The target was small ribosomal subunit protein bS20 from unclassified Verrucomicrobiota.

Target sequence: MANTRSAEKQARGAVRRRAVNTVVKKAVKTSEKTIRTLVKAGKKDEAAKLLSKFQSDIDRAAKKGVVHKNKASRQKARVAALLKTTK

Starting binder sequence: PSLLEMGIALVDKVKAGEVDVSSLSEVNQVDVQNAITGVKAYRKVKRIAERDGEEPSFSDADYLKDFIEDMMKAIKAQ

Predicted structure:
């Protein structure tokens, strides 16, 4: 039997999950944009440093439960692909 | 003041242009941007909790502490 307290608790969880998803999405977007800019500028060493930092950041987020481990793995692979260029 | 309070204040100073971050490396500038995003999300969650008559939980703040620590290191490293 559902009650009003359970519905309120689920609504608060949804707000928190949405805020966390926004943080993760923006952090991935910022790292992706900056890596693309560095690669286009020929600064692949700096892009590699940012990739390493991003991987550390998202692993910490997954360890703390901020992001699911499967999402962390997908985002790491997506960003790492930016450094894999073919001539 | 707590690490969280100091970090939030530092984010506000960066947004106001009171702290110069333009000389930071690209990696360090990303750390500053992530902290800004984290504070924004934290304030949204806090505002909603207060509107509903609740206190924000400490677990809601834990993800922000990592971003704040990284930003502070990035600014100090310069």
């Amino acid at each position: 039997m559902a009650n009003t307290r359970s519905a309120e608790k689920q609504a608060r969880g949804a707000v928190r999950r949405r805020a966390v998803n926004t943080v993760v999405k923006k952090a991935v977007k910022t790292s992706e944009k900056t890596i693309r800019t560095l690669v286009k500028a020929g600064k692949k060493d700096e892009a590699a440093k940012l990739l390493s930092k991003f991987q550390s950041d998202i692993d910490r987020a997954a360890k703390k439960g901020v992001v699911h481990k499967n999402k962390a793995s997908r985002q790491k692979a997506r960003v790492a692909a930016l450094l894999k260029t073919t001539k | 003041p707590s690490l969280l309070e100091m970090g939030i204040a530092l984010v506000d100073k960066v947004k106001a242009g009171e702290v110069d971050v333009s000389s930071l490396s690209e990696v360090n500038q990303v750390d500053v941007q992530n902290a800004i995003t984290g504070v924004k999300a934290y304030r949204k969650v806090k505002r909603i909790a207060e509107r509903d008559g609740e206190e924000p939980s400490f677990s809601d703040a834990d993800y922000l502490k990592d971003f704040i620590e990284d930003m502070m290191k990035a600014i100090k490293a310069q």

All structures and outcomes here were computed rather than measured, so every effect on binding is a prediction.

The first candidate, V27I in helix 2 of the binder, ranked lower than the starting design. Val27 had rested against the target's Lys49, Leu50 and Lys53. Isoleucine kept the first two but lost Lys53, and the binder's Gln33 lost its packing against target Thr30. The extra carbon may have shifted how the helix sat. The starting design remained the current lead.

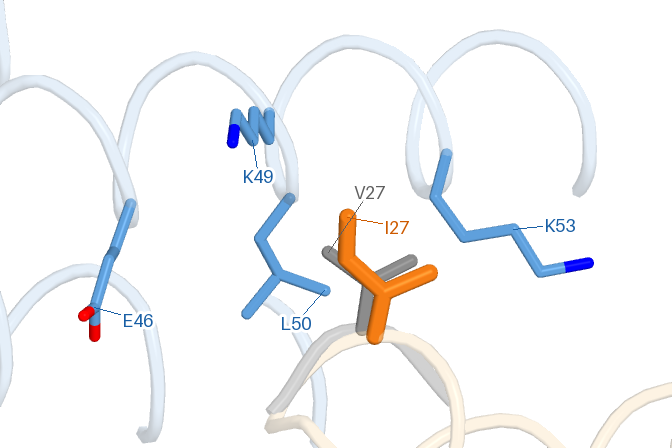
V27I, with the old side chain in gray, the new one in orange, and target residues Glu46, Lys49, Leu50 and Lys53 in blue. In every panel, a dashed line is a polar contact in that particular model; the text goes by what most predictions agree on, which may be fewer bonds.

V27L, at the same position, was predicted to weaken binding and was dropped. The binder could no longer be placed reliably on the target, so there were no new contacts to inspect. Leucine is hydrophobic like valine, which suggested that size or shape also mattered beside target Leu50.

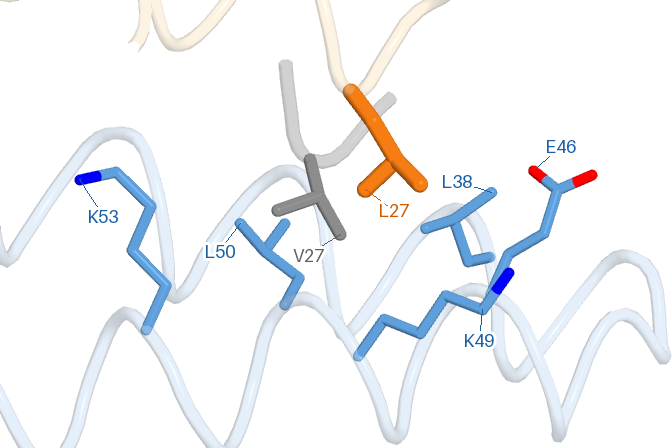
V27L with target residues Leu38, Glu46, Lys49, Leu50 and Lys53.

Combining S23K in a binder loop with V30A in helix 2 produced a large predicted loss, and neither was kept. Ser23 had made no consistent target contact, whereas Val30 had nestled against the target's Thr30, Thr34 and Leu50. The new complex was too uncertain to interpret. Shrinking valine to alanine plausibly removed useful packing, although the added lysine could also have contributed.

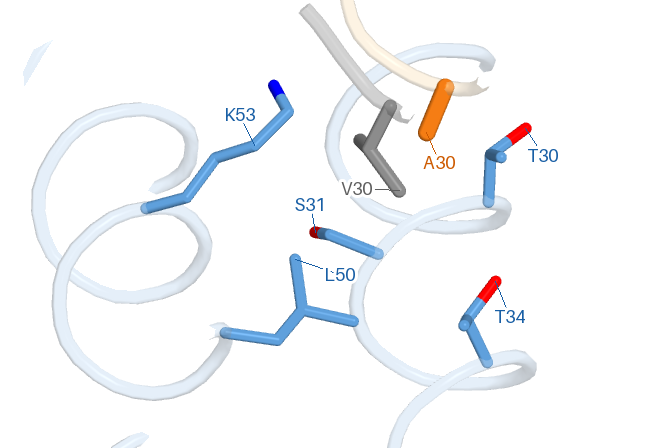
V30A with target residues Thr30, Ser31, Thr34, Leu50 and Lys53.

With Y63N in helix 3, predicted affinity decreased, so tyrosine stayed. Its ring had leaned on target Val66, and the asparagine candidate gave no dependable binding arrangement. A short polar amide was probably a poor substitute for a broad ring against a hydrophobic side chain.

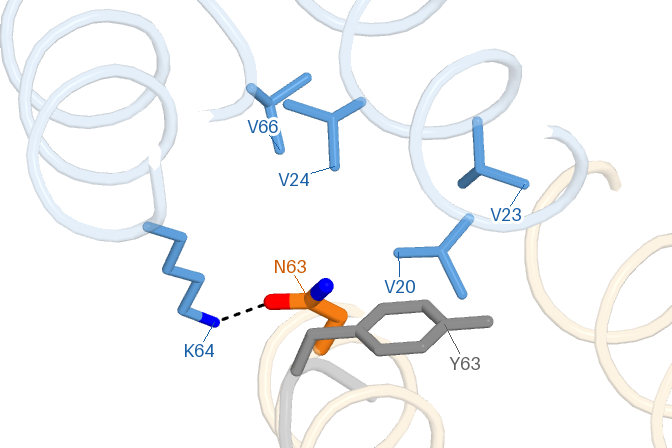
Y63N with target residues Val20, Val23, Val24, Lys64 and Val66.

D31N in helix 2 ranked about level with the current lead and was not adopted. Asp31 had formed a salt bridge with target Lys53 while lying near the negative charge of target Asp57. Asparagine instead hydrogen-bonded to Lys53 and lay against it. The binder's Val30 also reached that lysine, while its Glu26 approached the similarly charged target Glu46. These gains and costs may have cancelled.

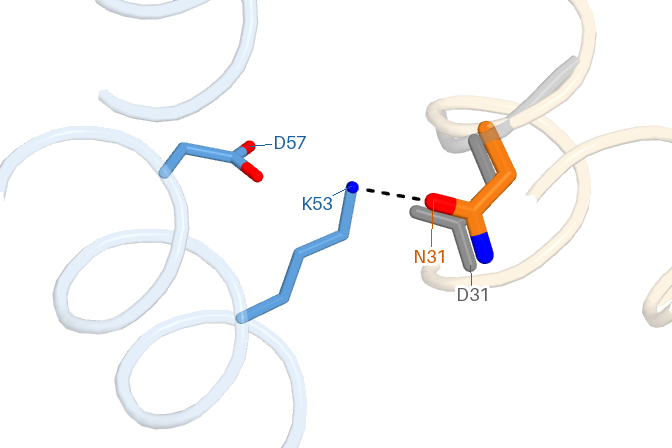
D31N with target residues Lys53 and Asp57.

The next candidate paired I48Y in helix 2 with E54W in the following loop, and predicted affinity was essentially unchanged. Tyr48 touched target Val15, as isoleucine had. Trp54 kept glutamate's packing against target Arg12 but could not form its salt bridge. The larger aromatic surfaces may have made up for the missing charge pair. Neither change was carried forward.

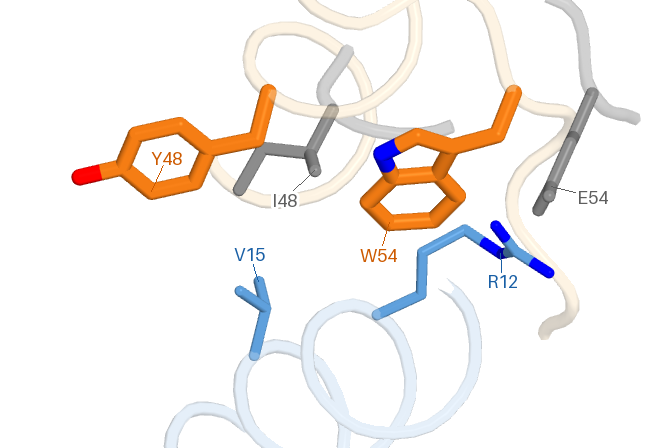
I48Y and E54W with target residues Arg12 and Val15.

V27D ranked far lower than the current lead and was discarded. No trustworthy placement of the binder emerged. Although the target's Lys49 and Lys53 are positive, valine had met them and Leu50 through nonpolar contact. Aspartate holds its charge close to the backbone, where shedding water to fit this patch would probably be costly.

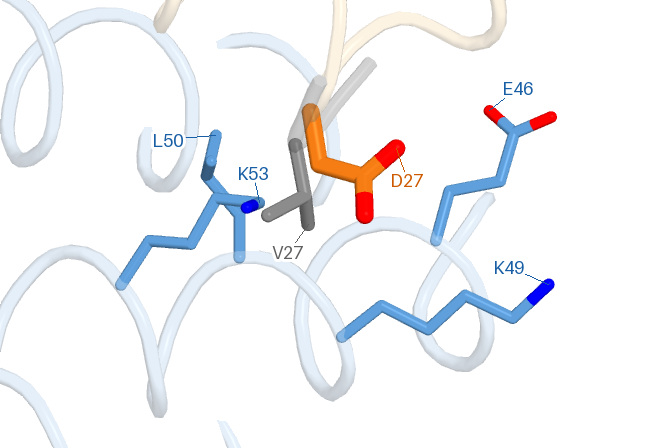
V27D with target residues Glu46, Lys49, Leu50 and Lys53.

Together, F67L and D70R in helix 3 were neither superior nor inferior by the score, and the current lead stood. Phe67 had pressed against target Val23, which leucine only grazed. Asp70 had formed salt bridges with the target's Lys53 and Arg60 while sitting near its Asp57. Arginine reversed the pattern, pairing with Asp57 but lying close to Arg60. This mixed patch may accept either charge, though the two changes could have masked each other.

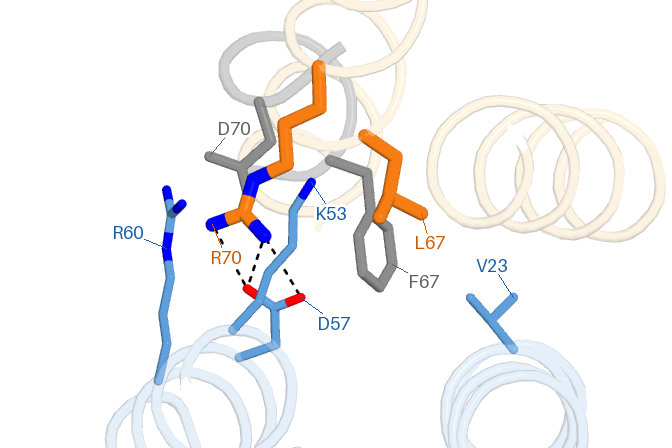
F67L and D70R with target residues Val23, Lys53, Asp57 and Arg60.

A candidate carrying E54L in the loop and D66Y in helix 3 was predicted to weaken binding and was set aside. Glu54 had made a salt bridge with target Arg12, and Asp66 another with target Lys64. The new contacts could not be established. Removing both acids plausibly reduced attraction to this basic surface, but their separate effects were unknown.

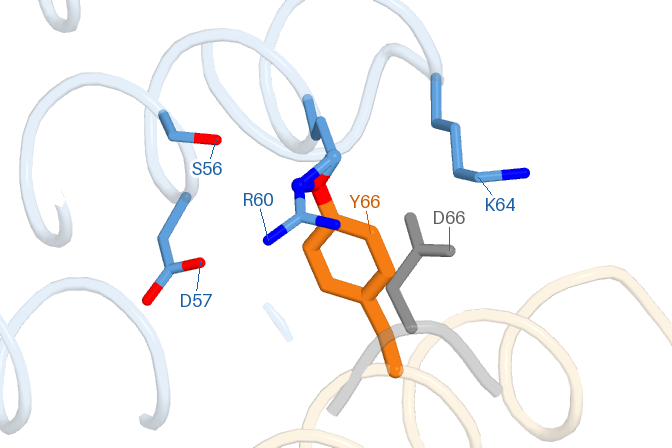
D66Y with target residues Ser56, Asp57, Arg60 and Lys64.

V27E was inferior by the score, and valine was retained. The modelled complex was again unreliable. The predicted loss was smaller than with aspartate, perhaps because the longer glutamate could carry its charge farther from target Leu50. Both acids and both larger hydrophobic residues had ranked below valine, suggesting a preference for a compact nonpolar side chain.

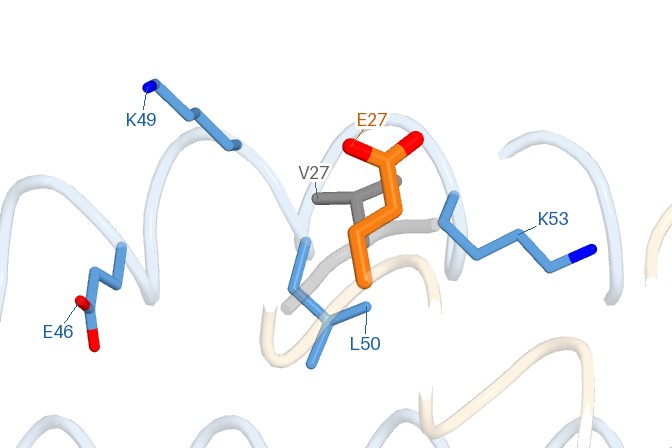
V27E with target residues Glu46, Lys49, Leu50 and Lys53.

D52T, toward the end of helix 2, gave a predicted loss and was not kept. Asp52 had only brushed target Arg12, and the threonine candidate could not be positioned with confidence, so the contacts did not explain the result. Lost negative charge or threonine's modest tendency to form helices might have mattered.

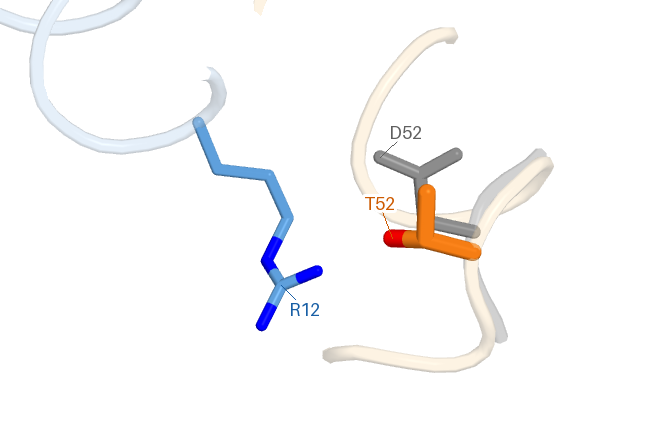
D52T with target residue Arg12.

M71H in helix 3 ranked higher and became the current lead. Met71 had lacked a consistent target partner, whereas His71 hydrogen-bonded to target Asp57. Histidine's ring can donate a hydrogen bond to a carboxylate, which methionine's side chain cannot, and this likely helped. The far end of the interface also rearranged. The binder's Ile48 gained packing against the target's Arg12 and Arg16, while binder Glu54 lost its contacts with Arg12 and binder Arg51 moved near that positive charge. Binder Lys40 no longer sat close to target Lys26.

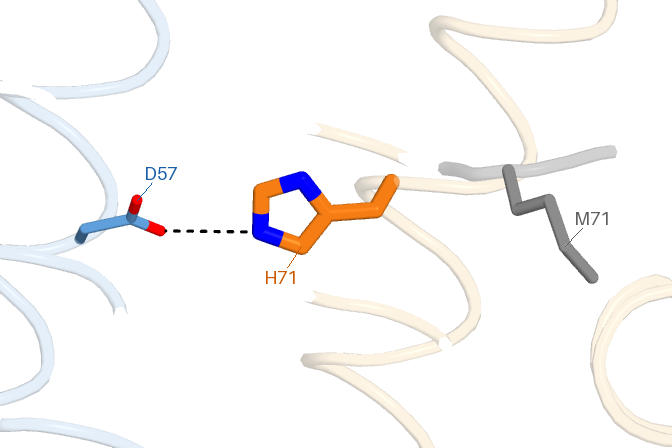
M71H with target residue Asp57.

Adding D31Y and Q33K in helix 2 increased predicted affinity, and both joined M71H in the current lead. Tyr31 exchanged aspartate's salt bridge with target Lys53 for packing against that lysine and target Leu50. Lys33, like the glutamine before it, only skimmed target Thr30. Lys53 also acquired a salt bridge with binder Asp70 and a hydrogen bond with binder His71, while binder Asp52 lost its packing against target Lys9. The ring plausibly covered nonpolar surface while other residues satisfied the lysine's charge, but neither change was tested alone.

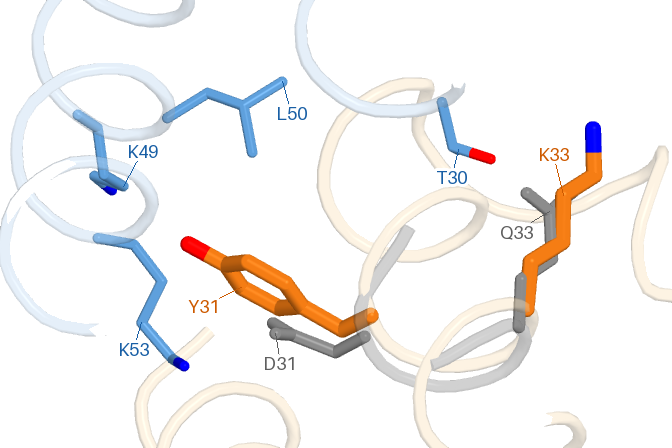
D31Y and Q33K with target residues Thr30, Lys49, Leu50 and Lys53.

F67Y in helix 3 left the ranking about where it was and was not retained. Phe67 had contacted the target's Val23 and Ala27, of which tyrosine kept only Val23. The binder's Tyr63 lost target Val24, while target Arg16 gained a salt bridge with binder Glu54 and packing from binder Phe58. The added hydroxyl seemed to redistribute contacts without a net benefit.

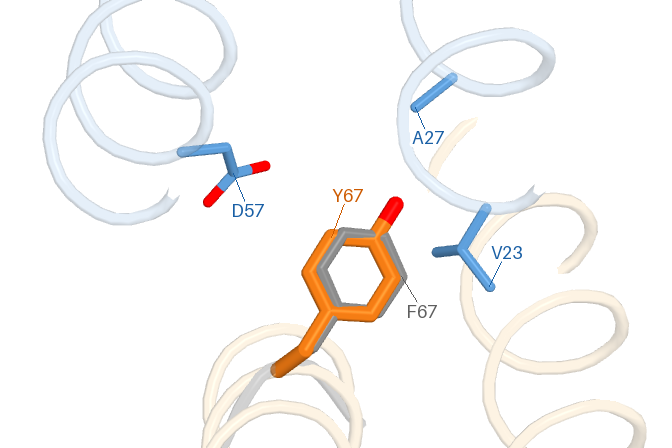
F67Y with target residues Val23, Ala27 and Asp57.

P56E, near the start of helix 3, was predicted to strengthen binding and entered the current lead. Proline had made no lasting target contact, but Glu56 formed a salt bridge with target Arg16. The binder's Arg51 also settled against target Arg12, and its Asp52 and Glu54 against target Lys9, although its Tyr63 lost the target's Arg60 and Val66. An additional acid facing this basic stretch probably helped secure that end of the interface.

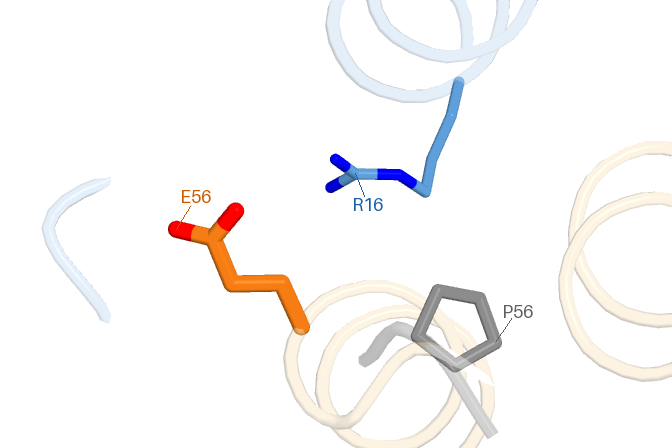
P56E with target residue Arg16, the old binder overlaid on the new pose.

S57R, at the neighboring position, ranked lower and was dropped. Ser57 had hydrogen-bonded to target Arg16, whereas arginine found no stable partner on the target. The binder's Asp60 lost its packing against Arg16 and its salt bridge with target Lys64, and binder Glu54 no longer rested on target Lys9. New packing of binder Lys33 against target Thr30 and binder Tyr63 against target Arg60 apparently did not compensate. A bulky positive side chain was probably ill suited to a position that had engaged an arginine.

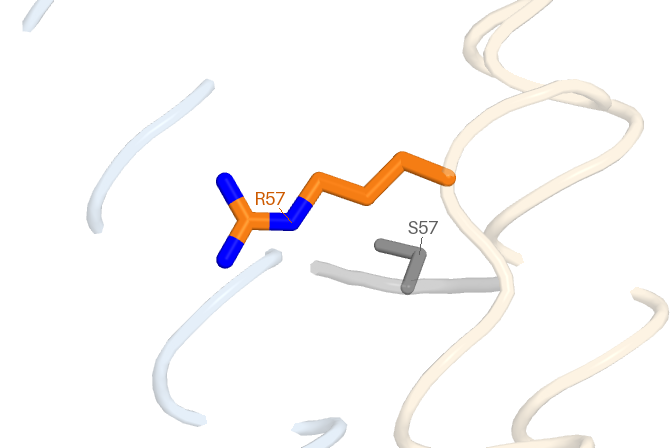
S57R with the old binder overlaid on the new pose and no target residue near enough to be drawn.

The best design overall carried D31Y, Q33K, P56E and M71H. It ranked far higher than the starting design, and its interface was predicted with confidence.

Final binder sequence: PSLLEMGIALVDKVKAGEVDVSSLSEVNQVYVKNAITGVKAYRKVKRIAERDGEEESFSDADYLKDFIEDHMKAIKAQ

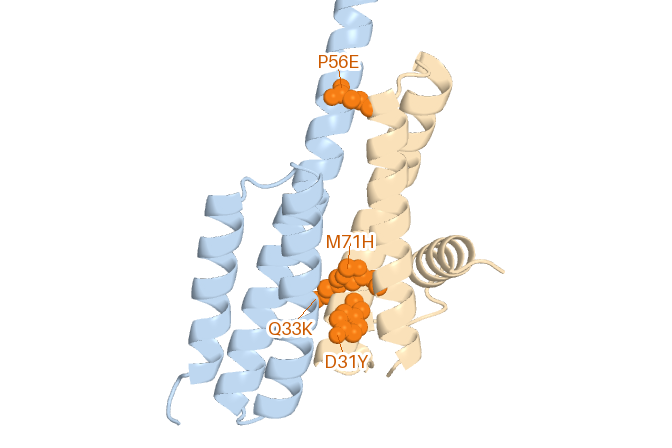
The whole final complex, with the target in pale blue, the binder in pale orange and the side chains that differ from the start as orange spheres.

The predictions favored a binder that laid two helices along the target and covered its nonpolar patches. In helix 2, Val30 met the target's Thr30, Thr34 and Leu50, and the aromatic Tyr31, introduced together with Lys33, covered the target's Leu50 and Lys53. A compact valine was preferred at binder position 27, although it was varied only in the starting design and ended up against target Glu46. In helix 3, the large side chains of Tyr63, Leu64 and Phe67 together covered the target's Val20, Val23, Val24 and Ala27.

Around this packing, the predictions favored polar partners for the target's charges. The binder's acidic Asp52, Glu54, Glu56 and Asp60, with the small hydrogen-bonding Ser57, faced the target's Lys9, Arg12 and Arg16. Binder Asp70 and His71 engaged the mixed patch of target Lys53, Asp57 and Arg60. The binder changes to avoid were larger or acidic residues at 27, threonine at 52, arginine at 57 and asparagine at 63, along with the pairs that shrank Val30 while adding Lys23 or removed the acids at both 54 and 66.